User: What surface does this nanobody cover on its target, a Streptomyces protein of peptidase inhibitor family I36?

Target: MSKARLAGTVAAVAAAVALGCGTGTEAQAAAPTSPSAVSPQVTSCPAASGYACFWVNSYRGGTMGKVSGDNPDFRYVHNTSGCTEYPGSWNDCISSVENQGTQCTVFFYSDAQYLGTRHSLSIGDRVNDFSLPSSQGGYNDPNFNDAISSNSWC

Starting nanobody: QVQLQESGGGLVMTGGSLRLSCAVSGRTSSTYAMAWFRQAPGKEREFVSGMRWNKRTPYSADSVKDRFTISRDKTKNTVYLQMNSLKPEDTAVYYCAAGLSRVKRRISNLSVYDYWGQGTQVTVSS

This is the structural model for those sequences.
Amino acid sequence: MSKARLAGTVAAVAAAVALGCGTGTEAQAAAPTSPSAVSPQVTSCPAASGYACFWVNSYRGGTMGKVSGDNPDFRYVHNTSGCTEYPGSWNDCISSVENQGTQCTVFFYSDAQYLGTRHSLSIGDRVNDFSLPSSQGGYNDPNFNDAISSNSWC
Amino acid sequence: QVQLQESGGGLVMTGGSLRLSCAVSGRTSSTYAMAWFRQAPGKEREFVSGMRWNKRTPYSADSVKDRFTISRDKTKNTVYLQMNSLKPEDTAVYYCAAGLSRVKRRISNLSVYDYWGQGTQVTVSS
């Protein structure tokens, strides 16, 4: 099973226009060449932080959230901005994920209580788009987009 | 395209129960969300109950939350609305709706839904 191991070192130079629904970041850019437009920056998941991180939009777009333990129901994982579905929560809101845990694989589930479709994410891996084939670092599962409702750790 | 066909409406007494069905045909593998809406005479169409096609969690409007539940059977490509403890104010035309697009909006929002059935009348008598 291939996961995206994106050693994204490109954040320093050619920042592209951010994708997705993150509205508060469009004015943030730093580029070595003096472009006429400011490109949004993605919020980085702190390396080796012990967190699993997730974003409202694909390719780490929009607001980022994070968890450090098991969560049986993402309706109770607070989302203070950026996601309008089921306001106040991360339930059914997530389009990309990254494991910066230090211990083991994180599992994400499409239903609460660790039910539904399960996908795994090894330490250090990121999935930018759940619909991509496994060979391109995805889960080959477009229906997993905006579906995560619980997580557990191995 | 997606086509929707409701059934199960009719006349029922206050306190009774009714189960609406919505047969879904066409591009069902790309369906994102399904919902029931209703419209009483002189009122705007309002959300009743909805769910993601590929999830089990139902969501219902506060006015029906403890009484109405959406469900689906993927093998029959059918969505249901179980309606219990019916009241005269539940009298309306009930519409099944399907959305194919992944959107960052509440499933109670009309803009999620691209396809609509013809509607089925539910009448609750005193």
């Amino acid at each position: 099973m291939s996961k995206a191991r994106l050693a994204g070192t490109v954040a320093a130079v050619a920042a592209a226009v951010a994708l997705g629904c993150g509205t508060g970041t469009e004015a943030q850019a730093a580029a070595p060449t003096s472009p006429s437009a400011v490109s949004p920056q993605v919020t980085s998941c702190p390396a080796a932080s012990g967190y699993a991180c997730f974003w409202v939009n694909s390719y780490r777009g929009g607001t980022m959230g994070k968890v450090s333990g098991d969560n049986p129901d993402f309706r109770y994982v607070h989302n203070t901005s950026g996601c309008t579905e089921y306001p106040g929560s991360w339930n059914d809101c997530i389009s990309s994920v990254e494991n910066q845990g230090t211990q083991c694989t994180v599992f994400f589930y499409s239903d609460a209580q660790y039910l539904g479709t399960r996908h795994s994410l090894s330490i250090g891996d990121r999935v930018n788009d759940f619909s991509l084939p496994s060979s391109q670092g995805g889960y080959n599962d477009p229906n997993f987009n905006d579906a995560i409702s619980s997580n557990s750790w191995c | 395209q997606v086509q929707l066909q409701e059934s199960g409406g009719g006349l029922v007494m206050t306190g009774g129960s009714l189960r609406l069905s919505c047969a879904v045909s066409g591009r069902t593998s790309s369906t994102y969300a399904m919902a029931w809406f209703r419209q009483a005479p002189g009122k705007e169409r309002e959300f009743v109950s909805g769910m993601r096609w590929n999830k089990r969690t139902p969501y219902s409007a506060d006015s029906v939350k403890d009484r109405f539940t959406i469900s689906r059977d993927k093998t029959k490509n059918t969505v249901y609305l179980q309606m219990n403890s019916l009241k005269p104010e539940d009298t309306a035309v009930y519409y099944c709706a399907a959305g194919l697009s992944r959107v960052k909006r509440r499933i109670s929002n009309l803009s999620v839904y691209d396809y609509w059935g013809q509607g089925t009348q539910v009448t609750v008598s005193s």

Reply: The site of interest is mostly loops, including target V56, the stretch around E85, D92, S110 to T117, and N145 to A147. A short helix from P142 to F144 and the strand residues S95 and S149 complete it. Numbering is sequential along each chain, not by an antibody scheme. All structures and effects here come from a structure prediction model, and real binding may differ.

User: Taking the starting nanobody as the running best, what happens with R102→I, V103→I and R106→S in its CDR3?

Reply: This variant is expected to reduce affinity. It removes two positive charges and enlarges a hydrophobic side chain. Neither it nor the starting nanobody is placed reliably on the target, so there are no contacts to explain the drop.

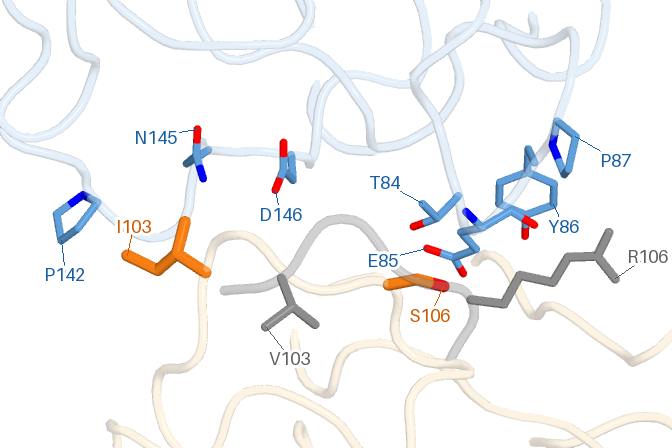
Binder swaps R106→S and V103→I near target T84, E85, P87 and D146, with old side chains gray, new ones orange and target residues blue. Only one of the repeated predictions is pictured each time, with dashes for its possible hydrogen bonds; the description keeps to bonds found in a majority of the models.

User: What about R102→Q alone?

Reply: Predicted affinity is essentially unchanged. Glutamine keeps a long polar side chain at this CDR3 position but drops the charge. The binding position remains uncertain, and the swap is not kept.

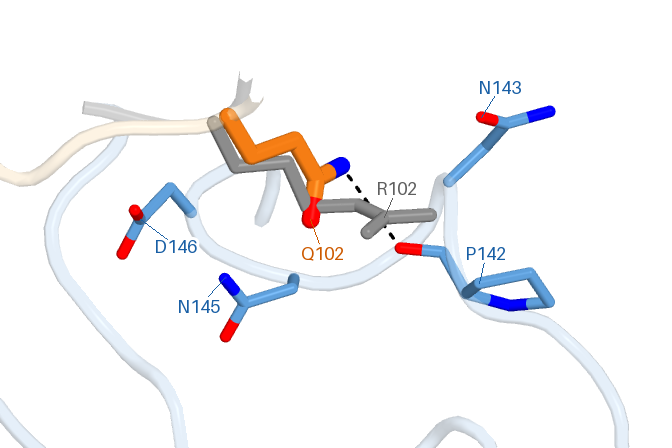
Binder R102→Q with target P142, N143, N145 and D146.

User: And N54→R in CDR2?

Reply: The predicted effect is negative. A small neutral amide becomes a long cation in a loop that already holds binder R52, K55 and R56. Crowding of like charges is conceivable, but there is no dependable model of the complex to confirm it.

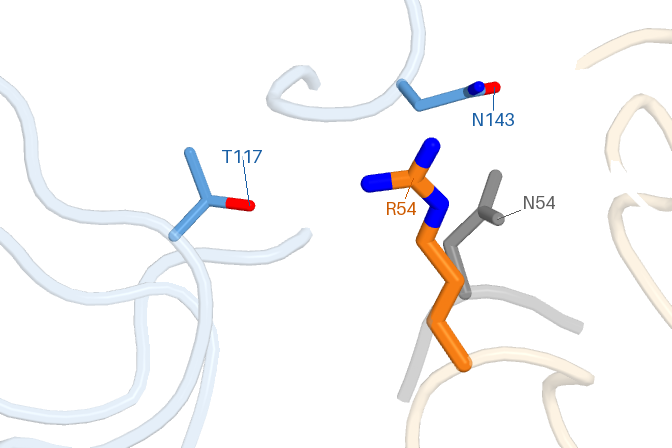
Binder N54→R with target T117 and N143.

User: How does S29→R in CDR1 fare?

Reply: It makes no appreciable difference to expected affinity. The added length and charge do not settle the nanobody on the target, so S29 stays.

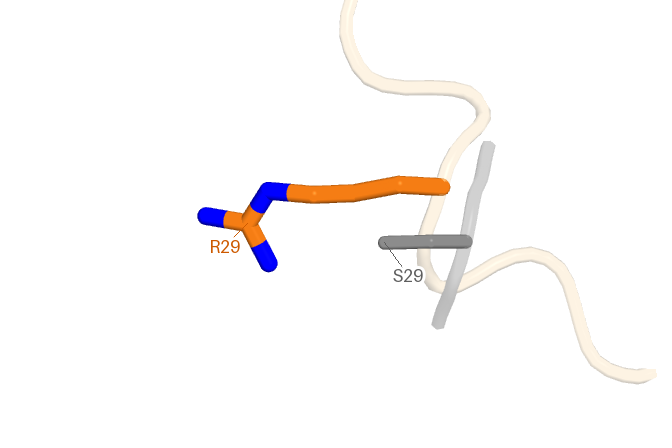
Binder S29→R, with no target residue close enough to draw.

User: What does K55→G do in CDR2?

Reply: It is expected to reduce affinity. Glycine removes the whole charged side chain and loosens the backbone. Either change could matter, but the docking is too uncertain to identify a lost contact.

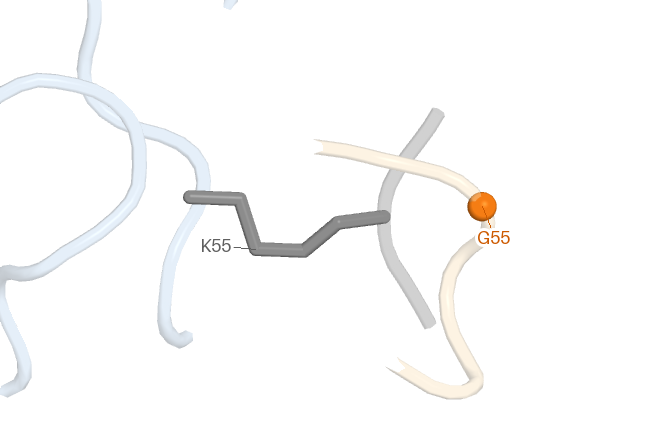
Binder K55→G, with the old binder overlaid on the new pose and no target residue near enough to show.

User: Suppose the swap is R52→Y, also in CDR2.

Reply: Here the predicted effect is negative. A flexible cation becomes a rigid, neutral ring. That may be a poor trade at a site with several acidic residues, though neither design has a trustworthy placement.

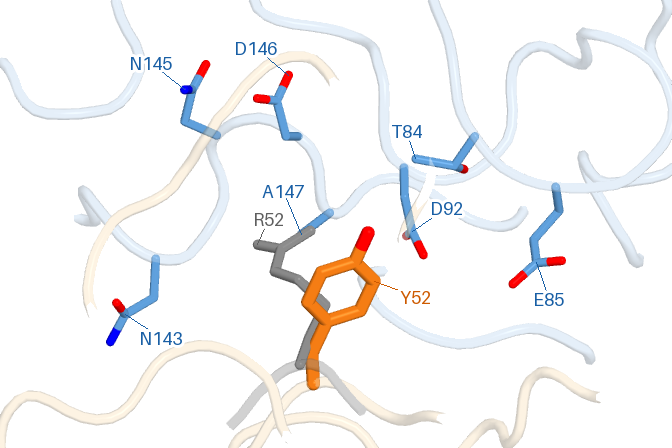
Binder R52→Y with target E85, D92, N145 and D146.

User: What comes of combining S29→Q, R52→K and K104→N, one in each CDR?

Reply: Expected affinity stays about level. Position 52 keeps its charge, 104 loses its own, and 29 gains an amide. The swaps could each be neutral or could offset one another. The complex is still ill defined, and none is carried forward.

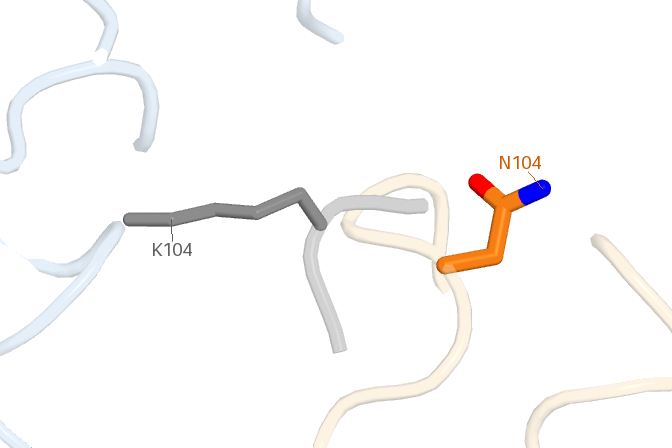
Binder K104→N, with the old binder overlaid on the new pose and no target residue within drawing range.

User: How about K55→G and T57→S in CDR2, with R106→F in CDR3?

Reply: The combination is expected to reduce affinity. Two cations go, along with a threonine methyl group. K55→G is unfavorable alone and may contribute, but with no reliable contacts the other swaps cannot be judged.

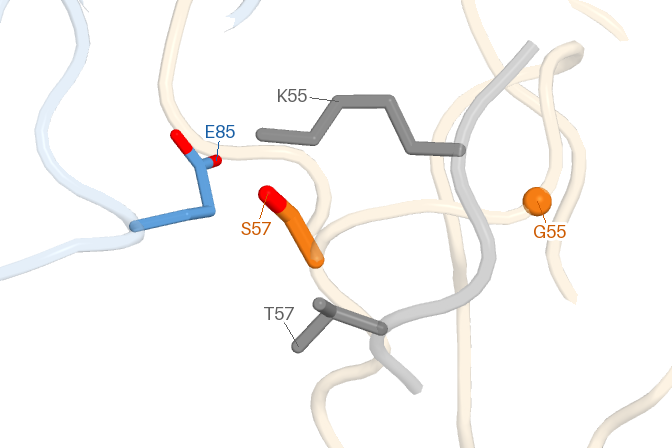
Binder K55→G and T57→S with target E85, the old binder overlaid on the new pose.

User: And Y32→W in CDR1, with R102→E and K104→F in CDR3?

Reply: Predicted affinity falls. The CDR1 ring grows, while CDR3 has one charge reversed and another replaced by an aromatic group. A less positive loop might suit the target's acidic residues less well, but the model gives no firm arrangement to test that against.

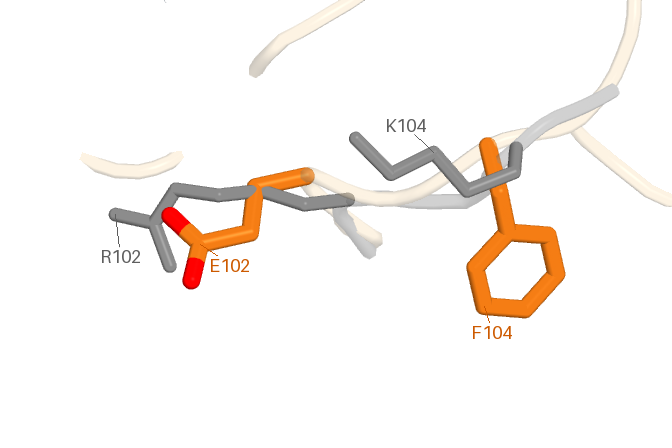
Binder K104→F and R102→E, with the old binder overlaid on the new pose and no target residue close enough to appear.

User: What is the effect of Y32→S, K55→R and T57→S?

Reply: The prediction is negative. The two CDR2 swaps are conservative, whereas Y32→S strips an aromatic ring from CDR1. That is the largest chemical change, but it is not isolated, and the binding position is still unresolved.

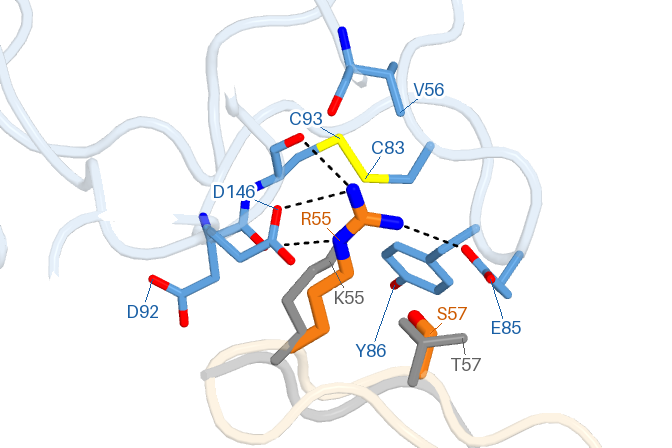
Binder K55→R and T57→S with target V56, E85, D92 and D146, the old binder overlaid on the new pose.

User: What about R105→Y in CDR3?

Reply: This swap is expected to reduce affinity. It exchanges a cation for an aromatic ring, and no dependable contacts explain the result. The starting nanobody remains the running best.

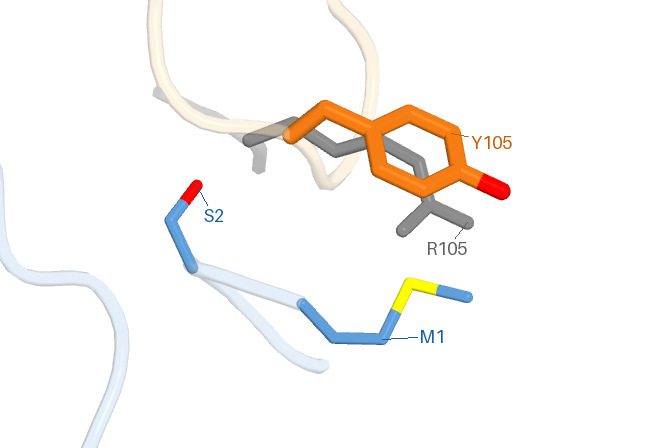
Binder R105→Y with target M1 and S2, the old binder overlaid on the new pose.

User: How do R52→K and Y59→I in CDR2 fare together with N109→D in CDR3?

Reply: This variant is expected to enhance affinity, and it becomes the running best. Where the starting nanobody has no settled position, this one docks in a defined way. Binder K52 donates a hydrogen bond to the backbone of target D146, and binder I59 rests against target E85. Binder D109 makes no consistent contact with the target.

Lysine's compact charged tip suits a backbone carbonyl, and isoleucine can lie along the carbon portion of a glutamate. Still, no swap can take the credit alone. R52→K also appears in an earlier combination with no predicted gain, so its value may depend on its companions.

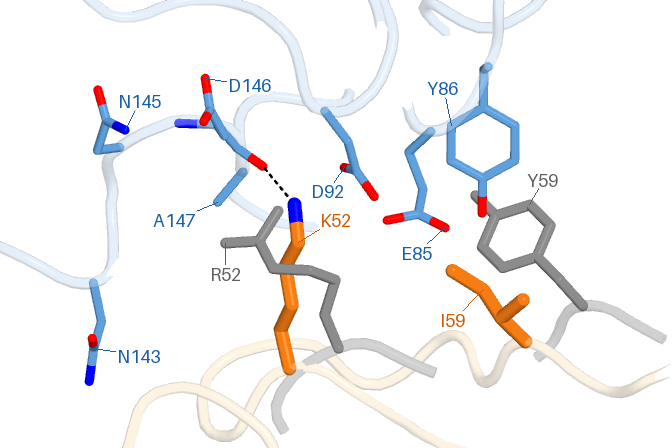
Binder R52→K and Y59→I with target E85, D92, D146 and A147.

User: On that background, what does R106→H do in CDR3?

Reply: The predicted effect is strongly negative. In the running best, binder R106 hydrogen bonds to the backbone of target T84 and lies against target E85 and P87. With histidine, the model no longer places the nanobody reliably.

Histidine is shorter and mostly uncharged, so it probably cannot match arginine's reach along this loop. The unfavorable combinations containing serine or phenylalanine here fit that reading, although they do not establish it. R106 stays.

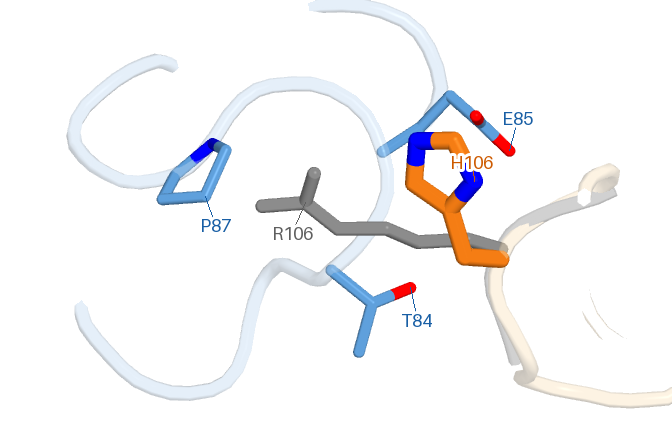
Binder R106→H with target T84, E85 and P87, the variant overlaid on the earlier design's pose.

User: And N54→L in CDR2?

Reply: It is expected to enhance affinity greatly, and this variant is the new running best. Binder N54 touches only target N143. Leucine keeps that contact and also nestles against target S110, T117 and F144, spanning the helix and the neighboring loop. Elsewhere, binder Y32 comes to rest on target N143 and binder K104 on target V56, while binder R102 loses its salt bridge to target D146.

The likely explanation is that a branched nonpolar side chain fills the space beside F144 more snugly than a polar amide does. Arginine's poorer showing here, on the starting background, also suggests that added size is not enough.

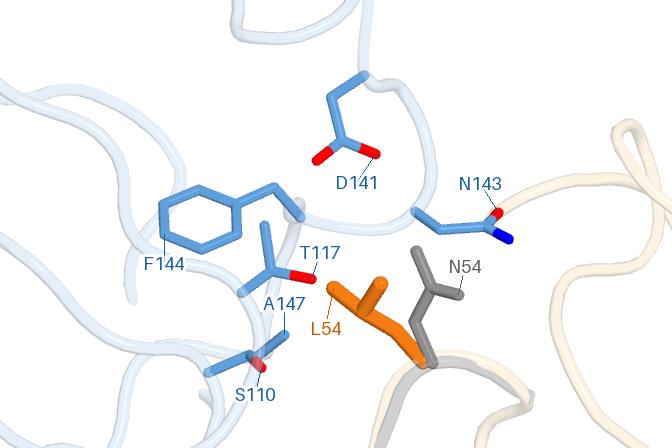
Binder N54→L with target S110, T117, N143 and F144.

User: What happens with Y32→W in CDR1, plus R105→Y and I107→Y in CDR3?

Reply: A large loss of affinity is predicted. Before the swaps, binder Y32 sits against target N143 and hydrogen bonds to the backbone of target N145. Binder R105 only grazes target T84 and E85, and the backbone of binder I107 hydrogen bonds to E85. Afterward, the complex has no dependable arrangement.

Tryptophan lacks tyrosine's hydroxyl, and a ring at 107 might displace the backbone from E85. R105→Y is also unfavorable alone in the starting nanobody. Any of the three could contribute, and none is kept.

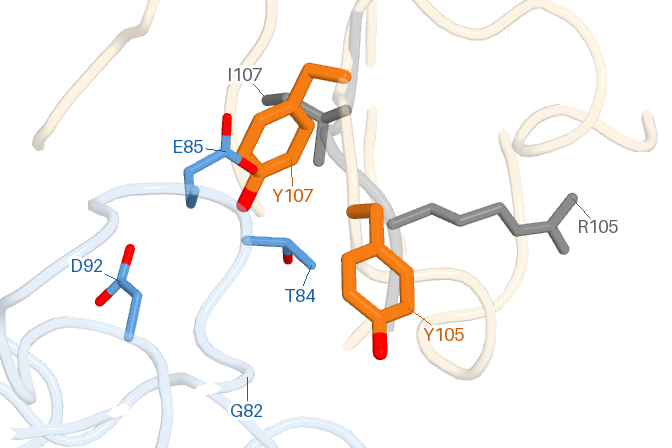
Binder R105→Y and I107→Y with target G82, T84, E85 and D92, the variant overlaid on the earlier design's pose.

User: What about Y32→L by itself?

Reply: The swap is expected to reduce affinity sharply. Binder L32 still touches target N143, but the hydrogen bond to the backbone of target N145 disappears. Binder R102 also stops lying against N145, and a new contact between binder K55 and target S110 does not compensate.

This suggests that the position needs both tyrosine's ring and the hydroxyl at its tip. The combinations with serine or tryptophan here agree, since neither residue puts a hydroxyl at that distance. The running best keeps Y32.

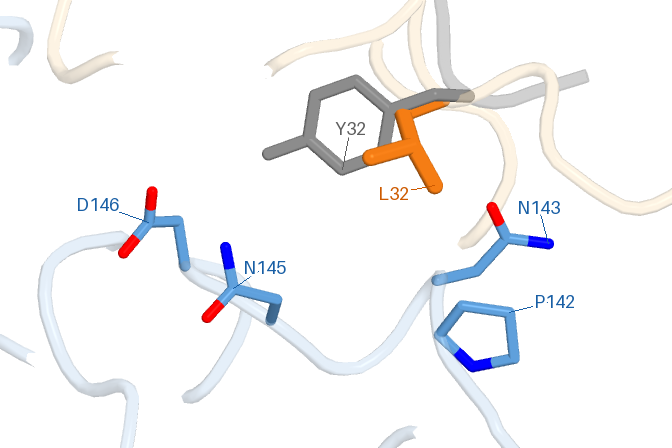
Binder Y32→L with target P142, N143, N145 and D146.

User: And G99→R, near the start of CDR3?

Reply: The predicted effect is strongly positive, making this the running best. Neither glycine nor arginine at 99 makes steady contact with the target, and the changes appear further along the loop. Binder R102 trades its packing against target N145 for a hydrogen bond from its own backbone to that residue. Binder I107 gains packing against target E85, and binder R106 loses touch with target P87.

Replacing a flexible glycine may steady CDR3 in a useful shape, or the added charge may complement the acidic site from a distance. Both are inferences, and the contacts alone do not explain so large a gain.

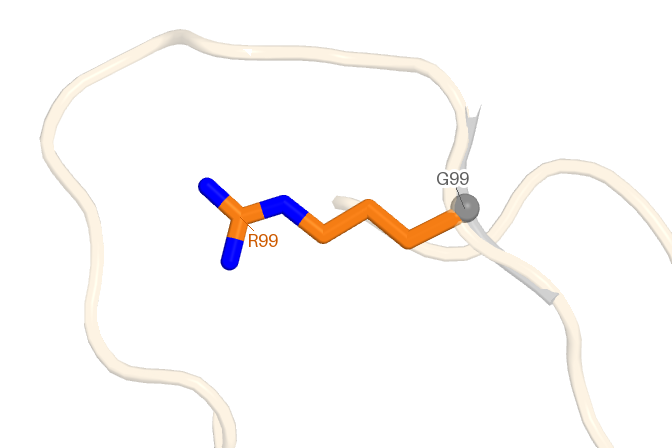
Binder G99→R, with no target residue near enough to draw.

User: Which design is best overall?

Reply: The one carrying R52→K, N54→L, Y59→I, G99→R and N109→D. Its predicted affinity is far above that of the starting nanobody, and its interface is modelled with confidence.

Final nanobody: QVQLQESGGGLVMTGGSLRLSCAVSGRTSSTYAMAWFRQAPGKEREFVSGMKWLKRTPISADSVKDRFTISRDKTKNTVYLQMNSLKPEDTAVYYCAARLSRVKRRISDLSVYDYWGQGTQVTVSS

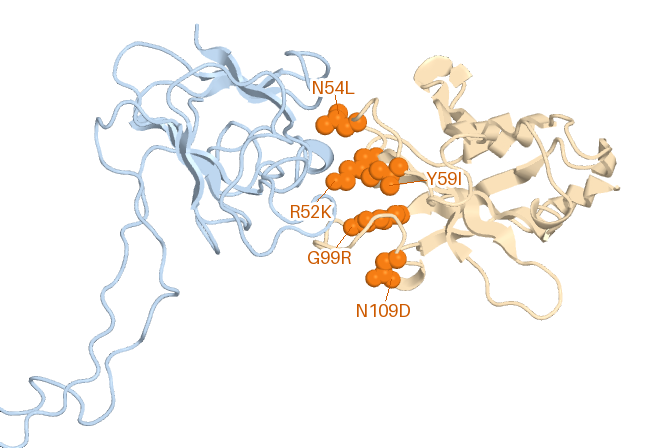
The whole final complex, with the target pale blue, the binder pale orange and side chains that differ from the start as orange spheres.

User: So what does this target want from a binder?

Reply: The predictions favor lysines facing its aspartates. Binder K52 and K55 form salt bridges with target D92, and binder K104 forms one with target D146. They also reach uncharged partners: K52 hydrogen bonds to the backbone of target D146, K55 to target S149 and the backbone of S110 and A147, and K104 to target S95 and the backbone of V56 and C93.

Around the target's helix, the predictions favor a branched hydrophobe at binder 54, against S110, T117, N143 and F144, and a tyrosine at binder 32, covering N143 and reaching the backbone of N145. On the other side, they favor arginine at binder 106 for the backbone of target T84, with binder I59 and I107 against target E85. The backbones of binder T31, R56, R102 and I107 add hydrogen bonds to target N143, D111, N145 and E85 respectively. Arginine is preferred to glycine at binder 99, apparently for an indirect reason.

The predictions argue against replacing binder Y32, shortening R106, removing the K55 side chain, or putting tyrosine at 52 or 105. Nor is positive charge useful everywhere: in the starting nanobody, arginine is predicted to do nothing at 29 and to reduce affinity at 54, where the target appears to prefer a nonpolar fit.